# Designing a minibinder against a MIP18 family-like domain

The target is a bacterial MIP18 family-like domain-containing protein. Its binding site spans helices, strands and loops, with hydrophobic side chains among polar and charged ones.

Target sequence: MRTELNEVEKRVVEELKKVKDPETGSDIVSLGLVYGMTIEGSYAEIWVSFARRLNVCPFCKAIGWTMIDKITRDIVARLEAMGFRRIKVVESINPSIAYYGGEEEG

Starting 77-residue minibinder: GKSPKEIVKEIYSKNPEIFEKVLRKSRFLKALGVETKEDFIDFLEEMYKNYLKMYGGDEEKAEEELLAYVKPESDLN

A model of the two together, with the target as the first chain:
Amino acid sequence: MRTELNEVEKRVVEELKKVKDPETGSDIVSLGLVYGMTIEGSYAEIWVSFARRLNVCPFCKAIGWTMIDKITRDIVARLEAMGFRRIKVVESINPSIAYYGGEEEG
Amino acid sequence: GKSPKEIVKEIYSKNPEIFEKVLRKSRFLKALGVETKEDFIDFLEEMYKNYLKMYGGDEEKAEEELLAYVKPESDLN
Repeated sequence: MRTELNEVEKRVVEELKKVKDPETGSDIVSLGLVYGMTIEGSYAEIWVSFARRLNVCPFCKAIGWTMIDKITRDIVARLEAMGFRRIKVVESINPSIAYYGGEEEG
Repeated sequence: GKSPKEIVKEIYSKNPEIFEKVLRKSRFLKALGVETKEDFIDFLEEMYKNYLKMYGGDEEKAEEELLAYVKPESDLN
């Protein structure tokens, strides 16, 4: 028996490593902005650390929402291209805060 | 001076339990291929270098960012 979810998770991580922070040019994984994920069938939920980054980085506070929006859109576009049909991007310290897919009615 | 890897190893050794808890519990790190302490130190070194770049070489701020990555996990899980 093989763990097919583990292989899907690895591919998601590979795609997330391609998402760059527009201010630094570094990928969001190596910047510690992605904390986790939940993958179930065609559903993908990405847990991001945007709120904490805004609290500890004065530069991020000045342009934070524009940066968050650009990164979130890139994550979503890549996951859609992989075939995920329902996508959430949520705050890791408070998952009820959604940057994408939070109150989208099914 | 000390290399970024030596600095990360020192930071790790000051409070190893915090780092080891994250390494054991994170499915995301496992998906990244970060499974051993050595893998995690390499990952943290890359992260620390990015923080140094972000803060213009300020080692104290880079260390604070690195610790923030591992410390708040207790609030999440």

All structures and outcomes here come from computational prediction and assessment of the interface, not from measurement. Each variant is built on, and compared with, the best design so far.

At the start, binder helix 3 sets F28 and L32 against a patch around target V13 and V29, while binder R27 forms a salt bridge with target E9. Helix 4 runs past target S26, S30 and L31, and helix 5 reaches target Y35, R52 and I93.

## Helices 4 and 5

Q: Could F43I/Y69W/L76N give the binder a tighter hold on the target?

A: No, the predicted hold stays similar. Binder W69 keeps the tyrosine's contact with target G32, adds packing on Y35 and hydrogen-bonds to the backbone of V34. However, binder I43 and N76 let go of target V29 and I93, and binder Y51 leaves target L31. Gains and losses may cancel, and the starting design stays.

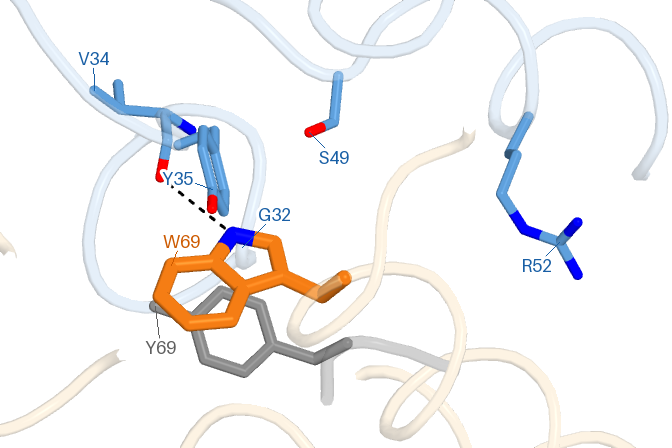
Binder Y69W near target G32, V34 and Y35, with the old side chain gray, the new one orange and target residues blue. The close-ups each come from a single predicted structure, whose polar contacts are dashed; the description keeps to bonds found in a majority of the models.

Q: What is the verdict on M47P/N50S/E65D?

A: Detrimental, by prediction. Binder D65 gains a salt bridge with target R52, and P47 adds packing on target L31. But binder S50 trades the asparagine's hydrogen bonds to target S26 and S30 for one to R53. That loss, or proline straining helix 4, could outweigh the gains.

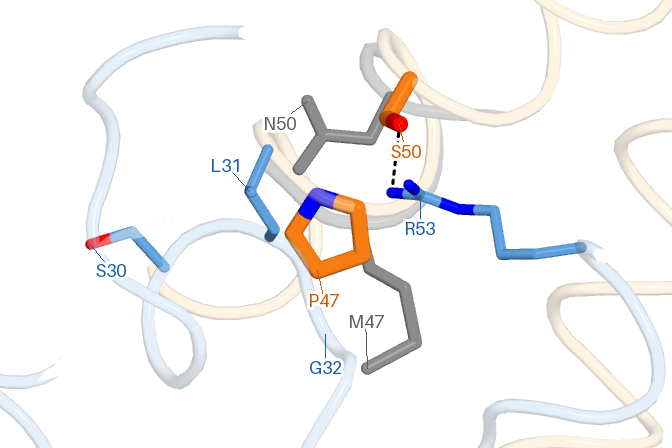
Binder M47P/N50S near target S30, L31, G32 and R53, with the old binder laid onto the new pose.

## Helix 3 and the hydrophobic patch

Q: Is binding to the target diminished in the L32W variant?

A: Yes, predicted binding is greatly diminished. Binder L32 nestles against target V13, K17 and V29, whereas the tryptophan variant cannot be placed reliably. The large, rigid ring probably needs more room than this spot offers.

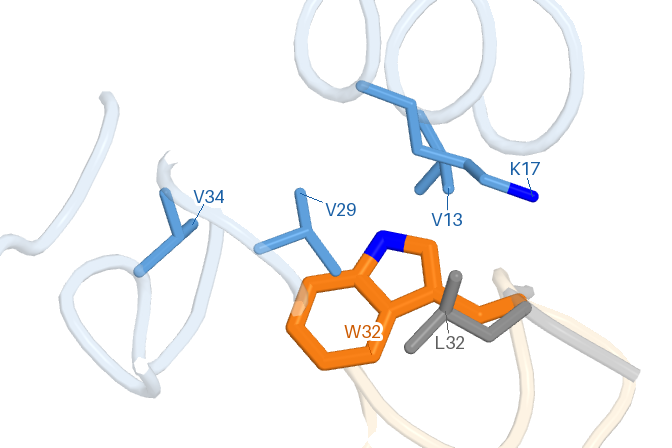
Binder L32W near target V13, K17, V29 and V34, laid onto the earlier design's pose.

Q: Does F28Y/A31P/L32F undermine what the best design so far does well?

A: Yes, severely in the prediction, which yields no dependable pose. Binder F28 ordinarily lies against target V13, V29, V34, G36 and M37, where an added hydroxyl might lack a partner. Proline could distort helix 3 beside target E9, and binder F32 could crowd the patch. Their separate effects are unknown.

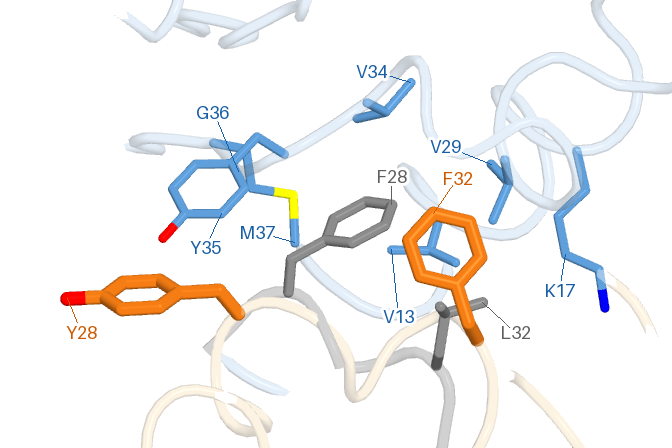
Binder F28Y/L32F near target V13, V29, V34 and M37, laid onto the earlier design's pose.

## Helix 4 and the target surface around S30

Q: Could L32I/N50H/E65R tighten the binder's hold?

A: No, a much looser hold is predicted, with no clear docking position. Isoleucine changes the shape facing target V13 and V29, and histidine replaces the amide bonded to target S26 and S30. Binder E65 only grazes target V56, but an arginine there might be repelled by target R52. Any of these could contribute.

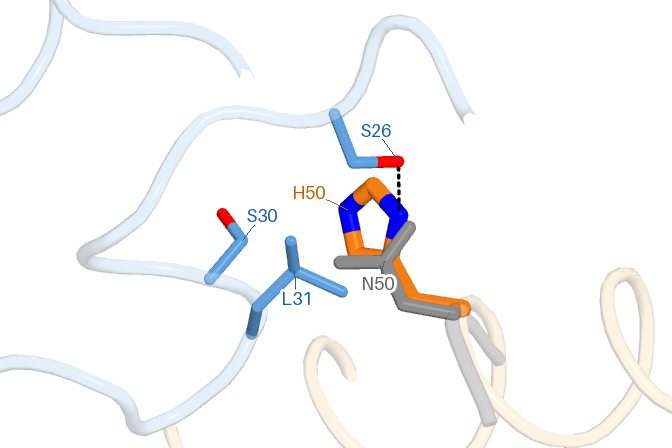
Binder N50H beside target S26, S30 and L31.

Q: And the verdict on N50T?

A: Strongly detrimental in the model. Binder N50 hydrogen-bonds to target S26 and S30 and packs on L31, and replacing it alone leaves the pose uncertain. Threonine is shorter and less suited to a helix, and probably cannot span these partners. Serine and histidine also appear in poorer variants, though alongside other mutations.

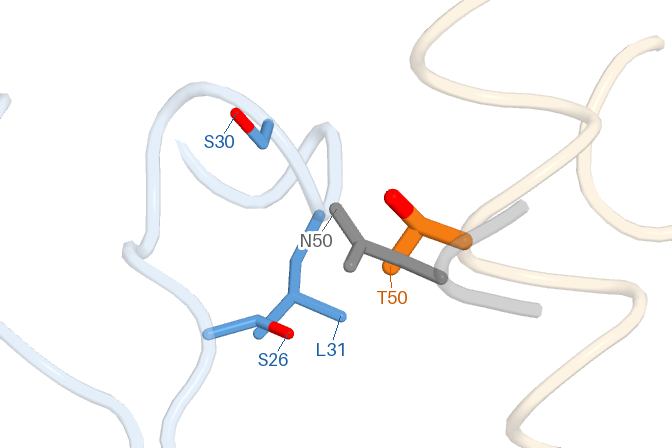
Binder N50T beside target S26, S30 and L31.

Q: Does M54F diminish binding to the target?

A: No, predicted binding is enhanced. Binder M54 rests on target R53, while the phenylalanine packs on target E23 and T24. Its broad, rigid ring may cover this surface better, even though binder N50 loses its bond to the backbone of target S30. M54F is carried forward.

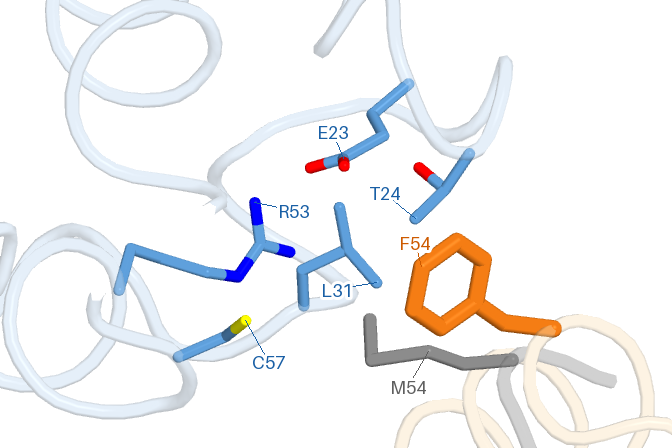
Binder M54F among target E23, T24, L31, R53 and C57.

## The rim and the residues behind it

Q: Does V70L undermine the best design so far?

A: Yes, heavily, as modelled, and the complex has no trustworthy pose. Binder V70, in helix 5, makes no lasting contact with the target, so contacts do not explain this. Leucine may disturb the binder's own packing.

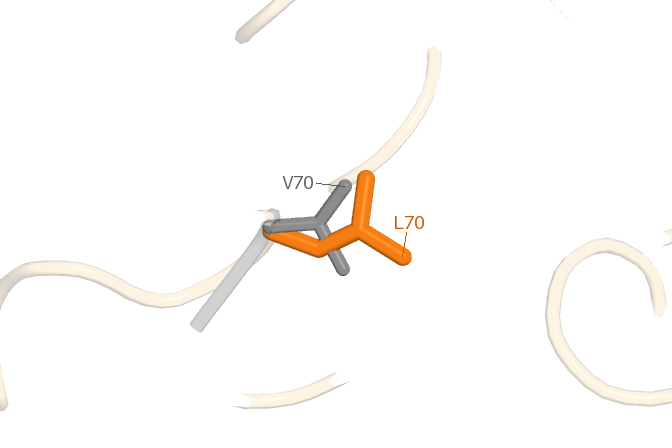
Binder V70L, with no target residue close enough to draw.

Q: Could R27E give a tighter hold on the target?

A: No, the computed hold is much looser. Binder R27 hydrogen-bonds to target N6 and forms a salt bridge with E9. Glutamate loses both and puts a negative charge beside target E9, so attraction likely turns into repulsion.

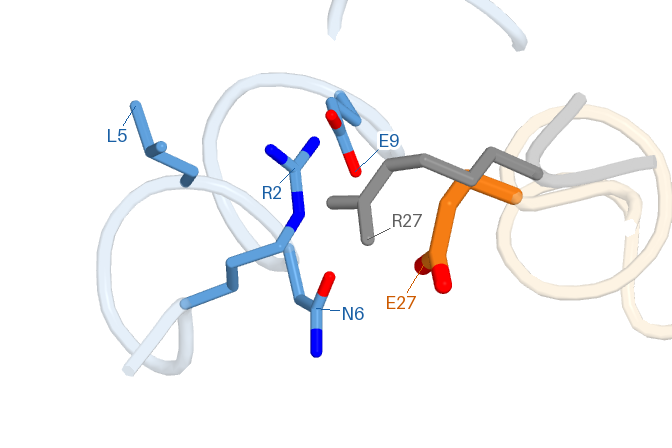
Binder R27E near target R2, L5, N6 and E9.

Q: What is the verdict on V34I?

A: Highly detrimental, by prediction, with no reliable placement on the target. Binder V34 sits in a loop without persistent target contacts, so the interface offers no explanation. Even an extra methyl group may shift how the binder's helices fit together.

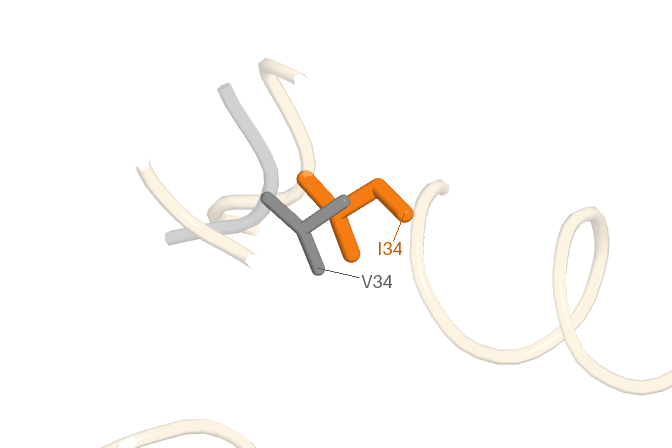
Binder V34I, with no target residue near enough to show.

Q: Is binding diminished in the E46T/M47N variant?

A: Yes, it is predicted to fall sharply, and the pose becomes uncertain. Binder E46 packs on target S30 despite the like charge of nearby D27, and binder M47 covers target L31 and G32. Shorter polar replacements may lose this packing and weaken helix 4, outweighing any relief from repulsion.

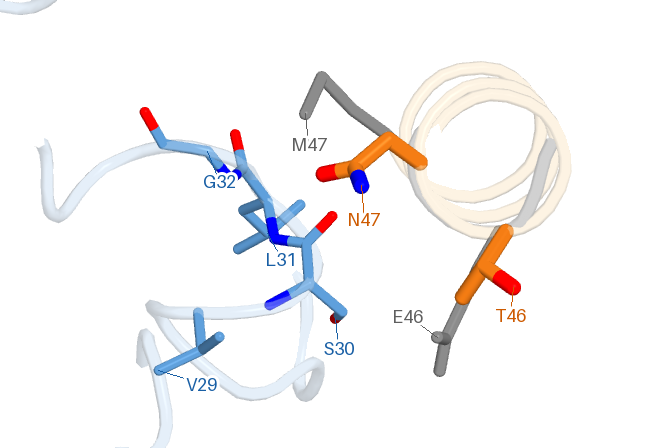
Binder E46T/M47N near target V29, S30, L31 and G32, laid onto the earlier design's pose.

Q: Does R27I/A31P/Y69P undermine the existing interface?

A: Yes, badly, and the prediction finds no convincing arrangement. Isoleucine cannot reproduce binder R27's bonds to target N6 and E9, and binder position 69 loses the ring that lies on target G32 and Y35. The prolines may also disrupt helices 3 and 5.

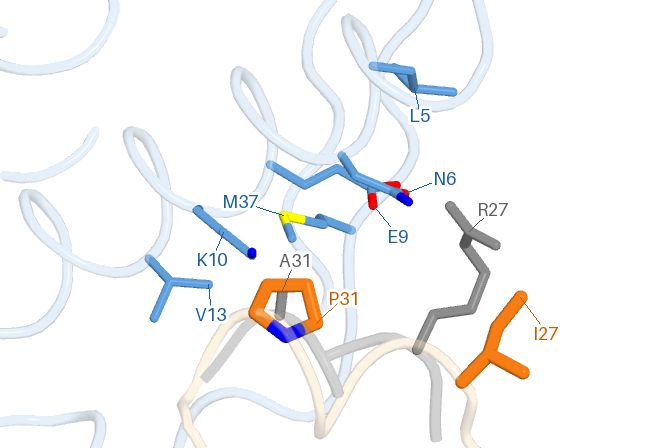
Binder R27I/A31P near target N6, E9, K10 and V13, laid onto the earlier design's pose.

Q: Could R27K/E64Q/Y69A strengthen the binder's hold?

A: No, a far looser hold is expected, with the docking unresolved. Lysine keeps the charge facing target E9 but has less hydrogen-bonding capacity, and binder E64 only brushes target R52. Alanine removes the ring over target G32 and Y35, which plausibly matters, although it is not tested alone.

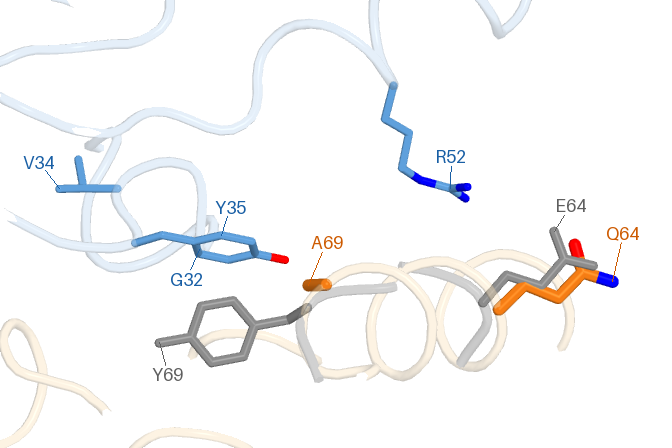
Binder E64Q/Y69A near target G32, V34, Y35 and R52, laid onto the earlier design's pose.

Q: What is the verdict on E46K/F54M?

A: Detrimental, as computed. Binder K46 still packs on target S30 and removes the like-charge pairing with D27. Binder M54 keeps target T24 but loses E23, and binder M47 slips off target L31. Since phenylalanine outperforms methionine in the earlier single mutation, the reversal is a likely cause, and the lysine's own effect is unclear.

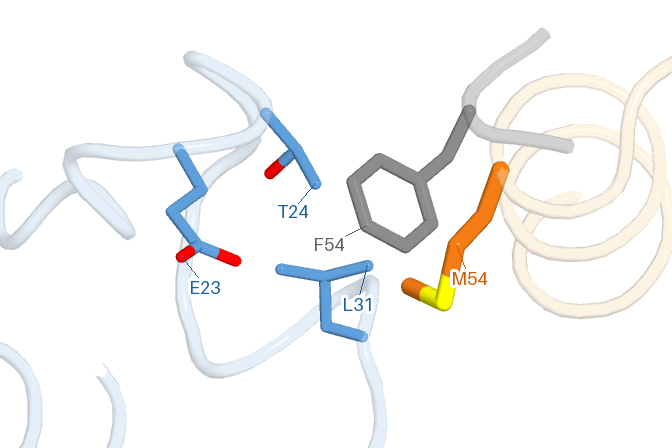
Binder F54M beside target E23, T24 and L31.

## The flanks, from target E9 to Y35 and R52

Q: Does A31L/P72I diminish binding to the target?

A: No, the model shows enhanced binding. Binder L31 offers target E9 a larger packing surface than alanine does. Binder I72 keeps the proline's contact with target Y35 and adds I93, while binder E73 and L76 also settle on Y35. Some helix 3 contacts with target V13, K17 and V29 lapse. Fuller packing or a more regular helix 5 could explain the gain, and both mutations are carried forward.

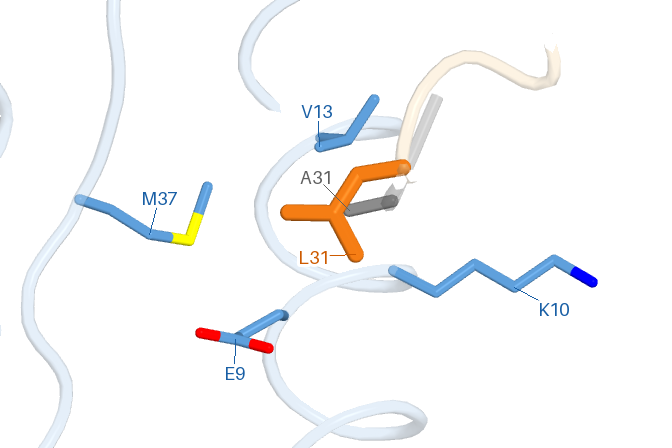
Binder A31L near target E9, K10, V13 and M37.

Q: Does K2P/Y51L/E60R undermine the best design so far?

A: No, it is predicted to build on it, and all three mutations are kept. Binder L51 gives up the tyrosine's packing and hydrogen bond at target L31, only skimming L31 and R53. Binder L32 regains target V13, and binder E46 takes over from N50 in hydrogen-bonding to target S30. Binder positions 2 and 60 have no stable target contact before or after, so the source of the gain is unclear.

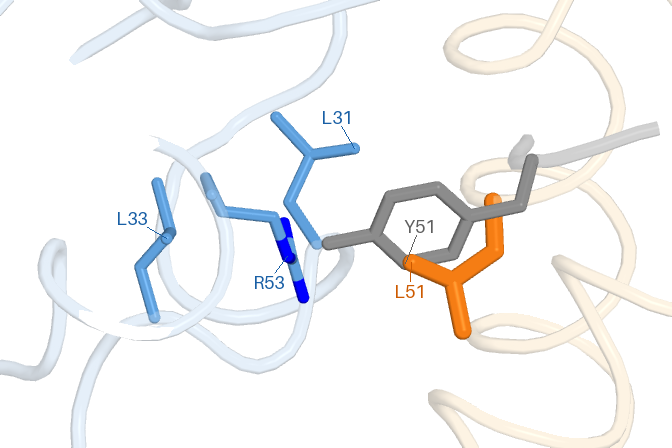
Binder Y51L near target L31, L33 and R53.

Q: Could R27K/A68F/L76F give a tighter hold?

A: No, the modelled hold is far looser. Binder K27 keeps the salt bridge with target E9, and F68 packs on target R52 as alanine does. Binder F76 retains target W47 but exchanges Y35 for G36. These modest changes do not account for so large a drop, though the bulky rings may unsettle helix 5.

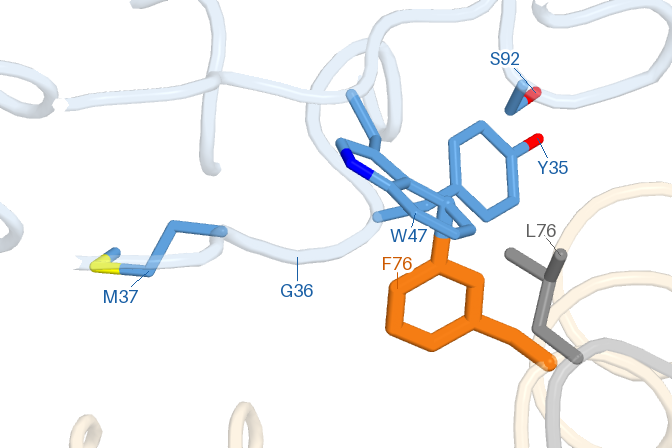
Binder L76F among target Y35, G36, M37, W47 and S92.

Q: What is the verdict on E65Y/I72V?

A: Neutral, by prediction. Binder Y65 trades the glutamate's salt bridges with target R52 and R53 for packing on L31 and V56 and a hydrogen bond to the L31 backbone. Binder V72 leaves target Y35 and I93 for R52. The exchanges seem to balance, and neither mutation is kept.

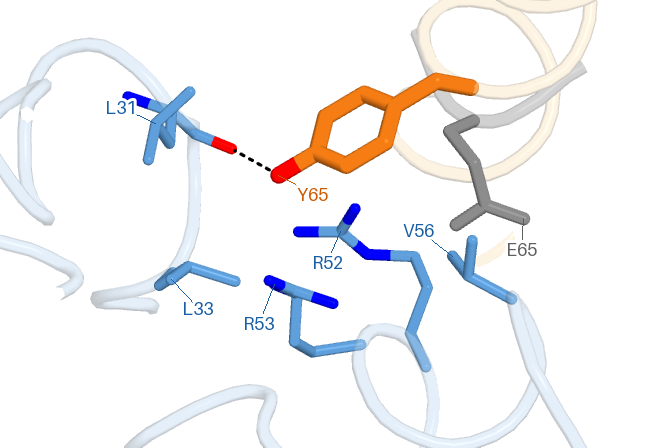
Binder E65Y near target L31, L33, R52, R53 and V56.

## The whole interface

The best design overall carries K2P/A31L/Y51L/M54F/E60R/P72I. It is predicted to bind far better than the start, and its interface is modelled with confidence.

Final sequence: GPSPKEIVKEIYSKNPEIFEKVLRKSRFLKLLGVETKEDFIDFLEEMYKNLLKFYGGDERKAEEELLAYVKIESDLN

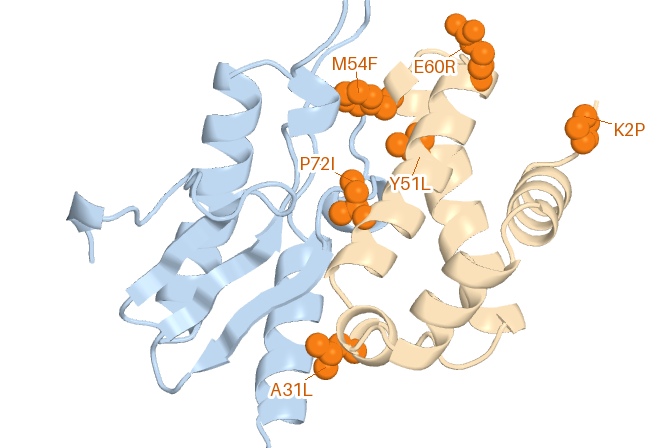
The final complex, with the target pale blue, the binder pale orange and side chains that differ from the start as orange spheres.

## What this target wants from a binder

On binder helix 3, the predictions favor nonpolar side chains of fitting size: F28 against target V34 through M37, L32 on target V13 and V29, and leucine at 31 beside target E9 and V13. They also favor arginine at binder 27, opposite target E9. Charge alone may not suffice, since both lysine variants fare poorly, albeit with other mutations.

On binder helix 4, they favor N50's amide near target S26 and S30, and phenylalanine over methionine at 54, which ends up against target L31 and R53. Binder E46 and M47 stay on target S30 and G32.

On binder helix 5, the favored design surrounds target Y35 with Y69, I72 and L76, and pairs binder E65 with target R52 and R53. There is some latitude here, as variants containing W69, or Y65 with V72, keep pace.

The predictions argue against a negative charge at binder 27, tryptophan at 32 and threonine at 50, and more tentatively against new prolines within the contacting helices. They also favor leaving binder V34 and V70 alone, because even a small enlargement of either is costly despite their lack of steady target contact.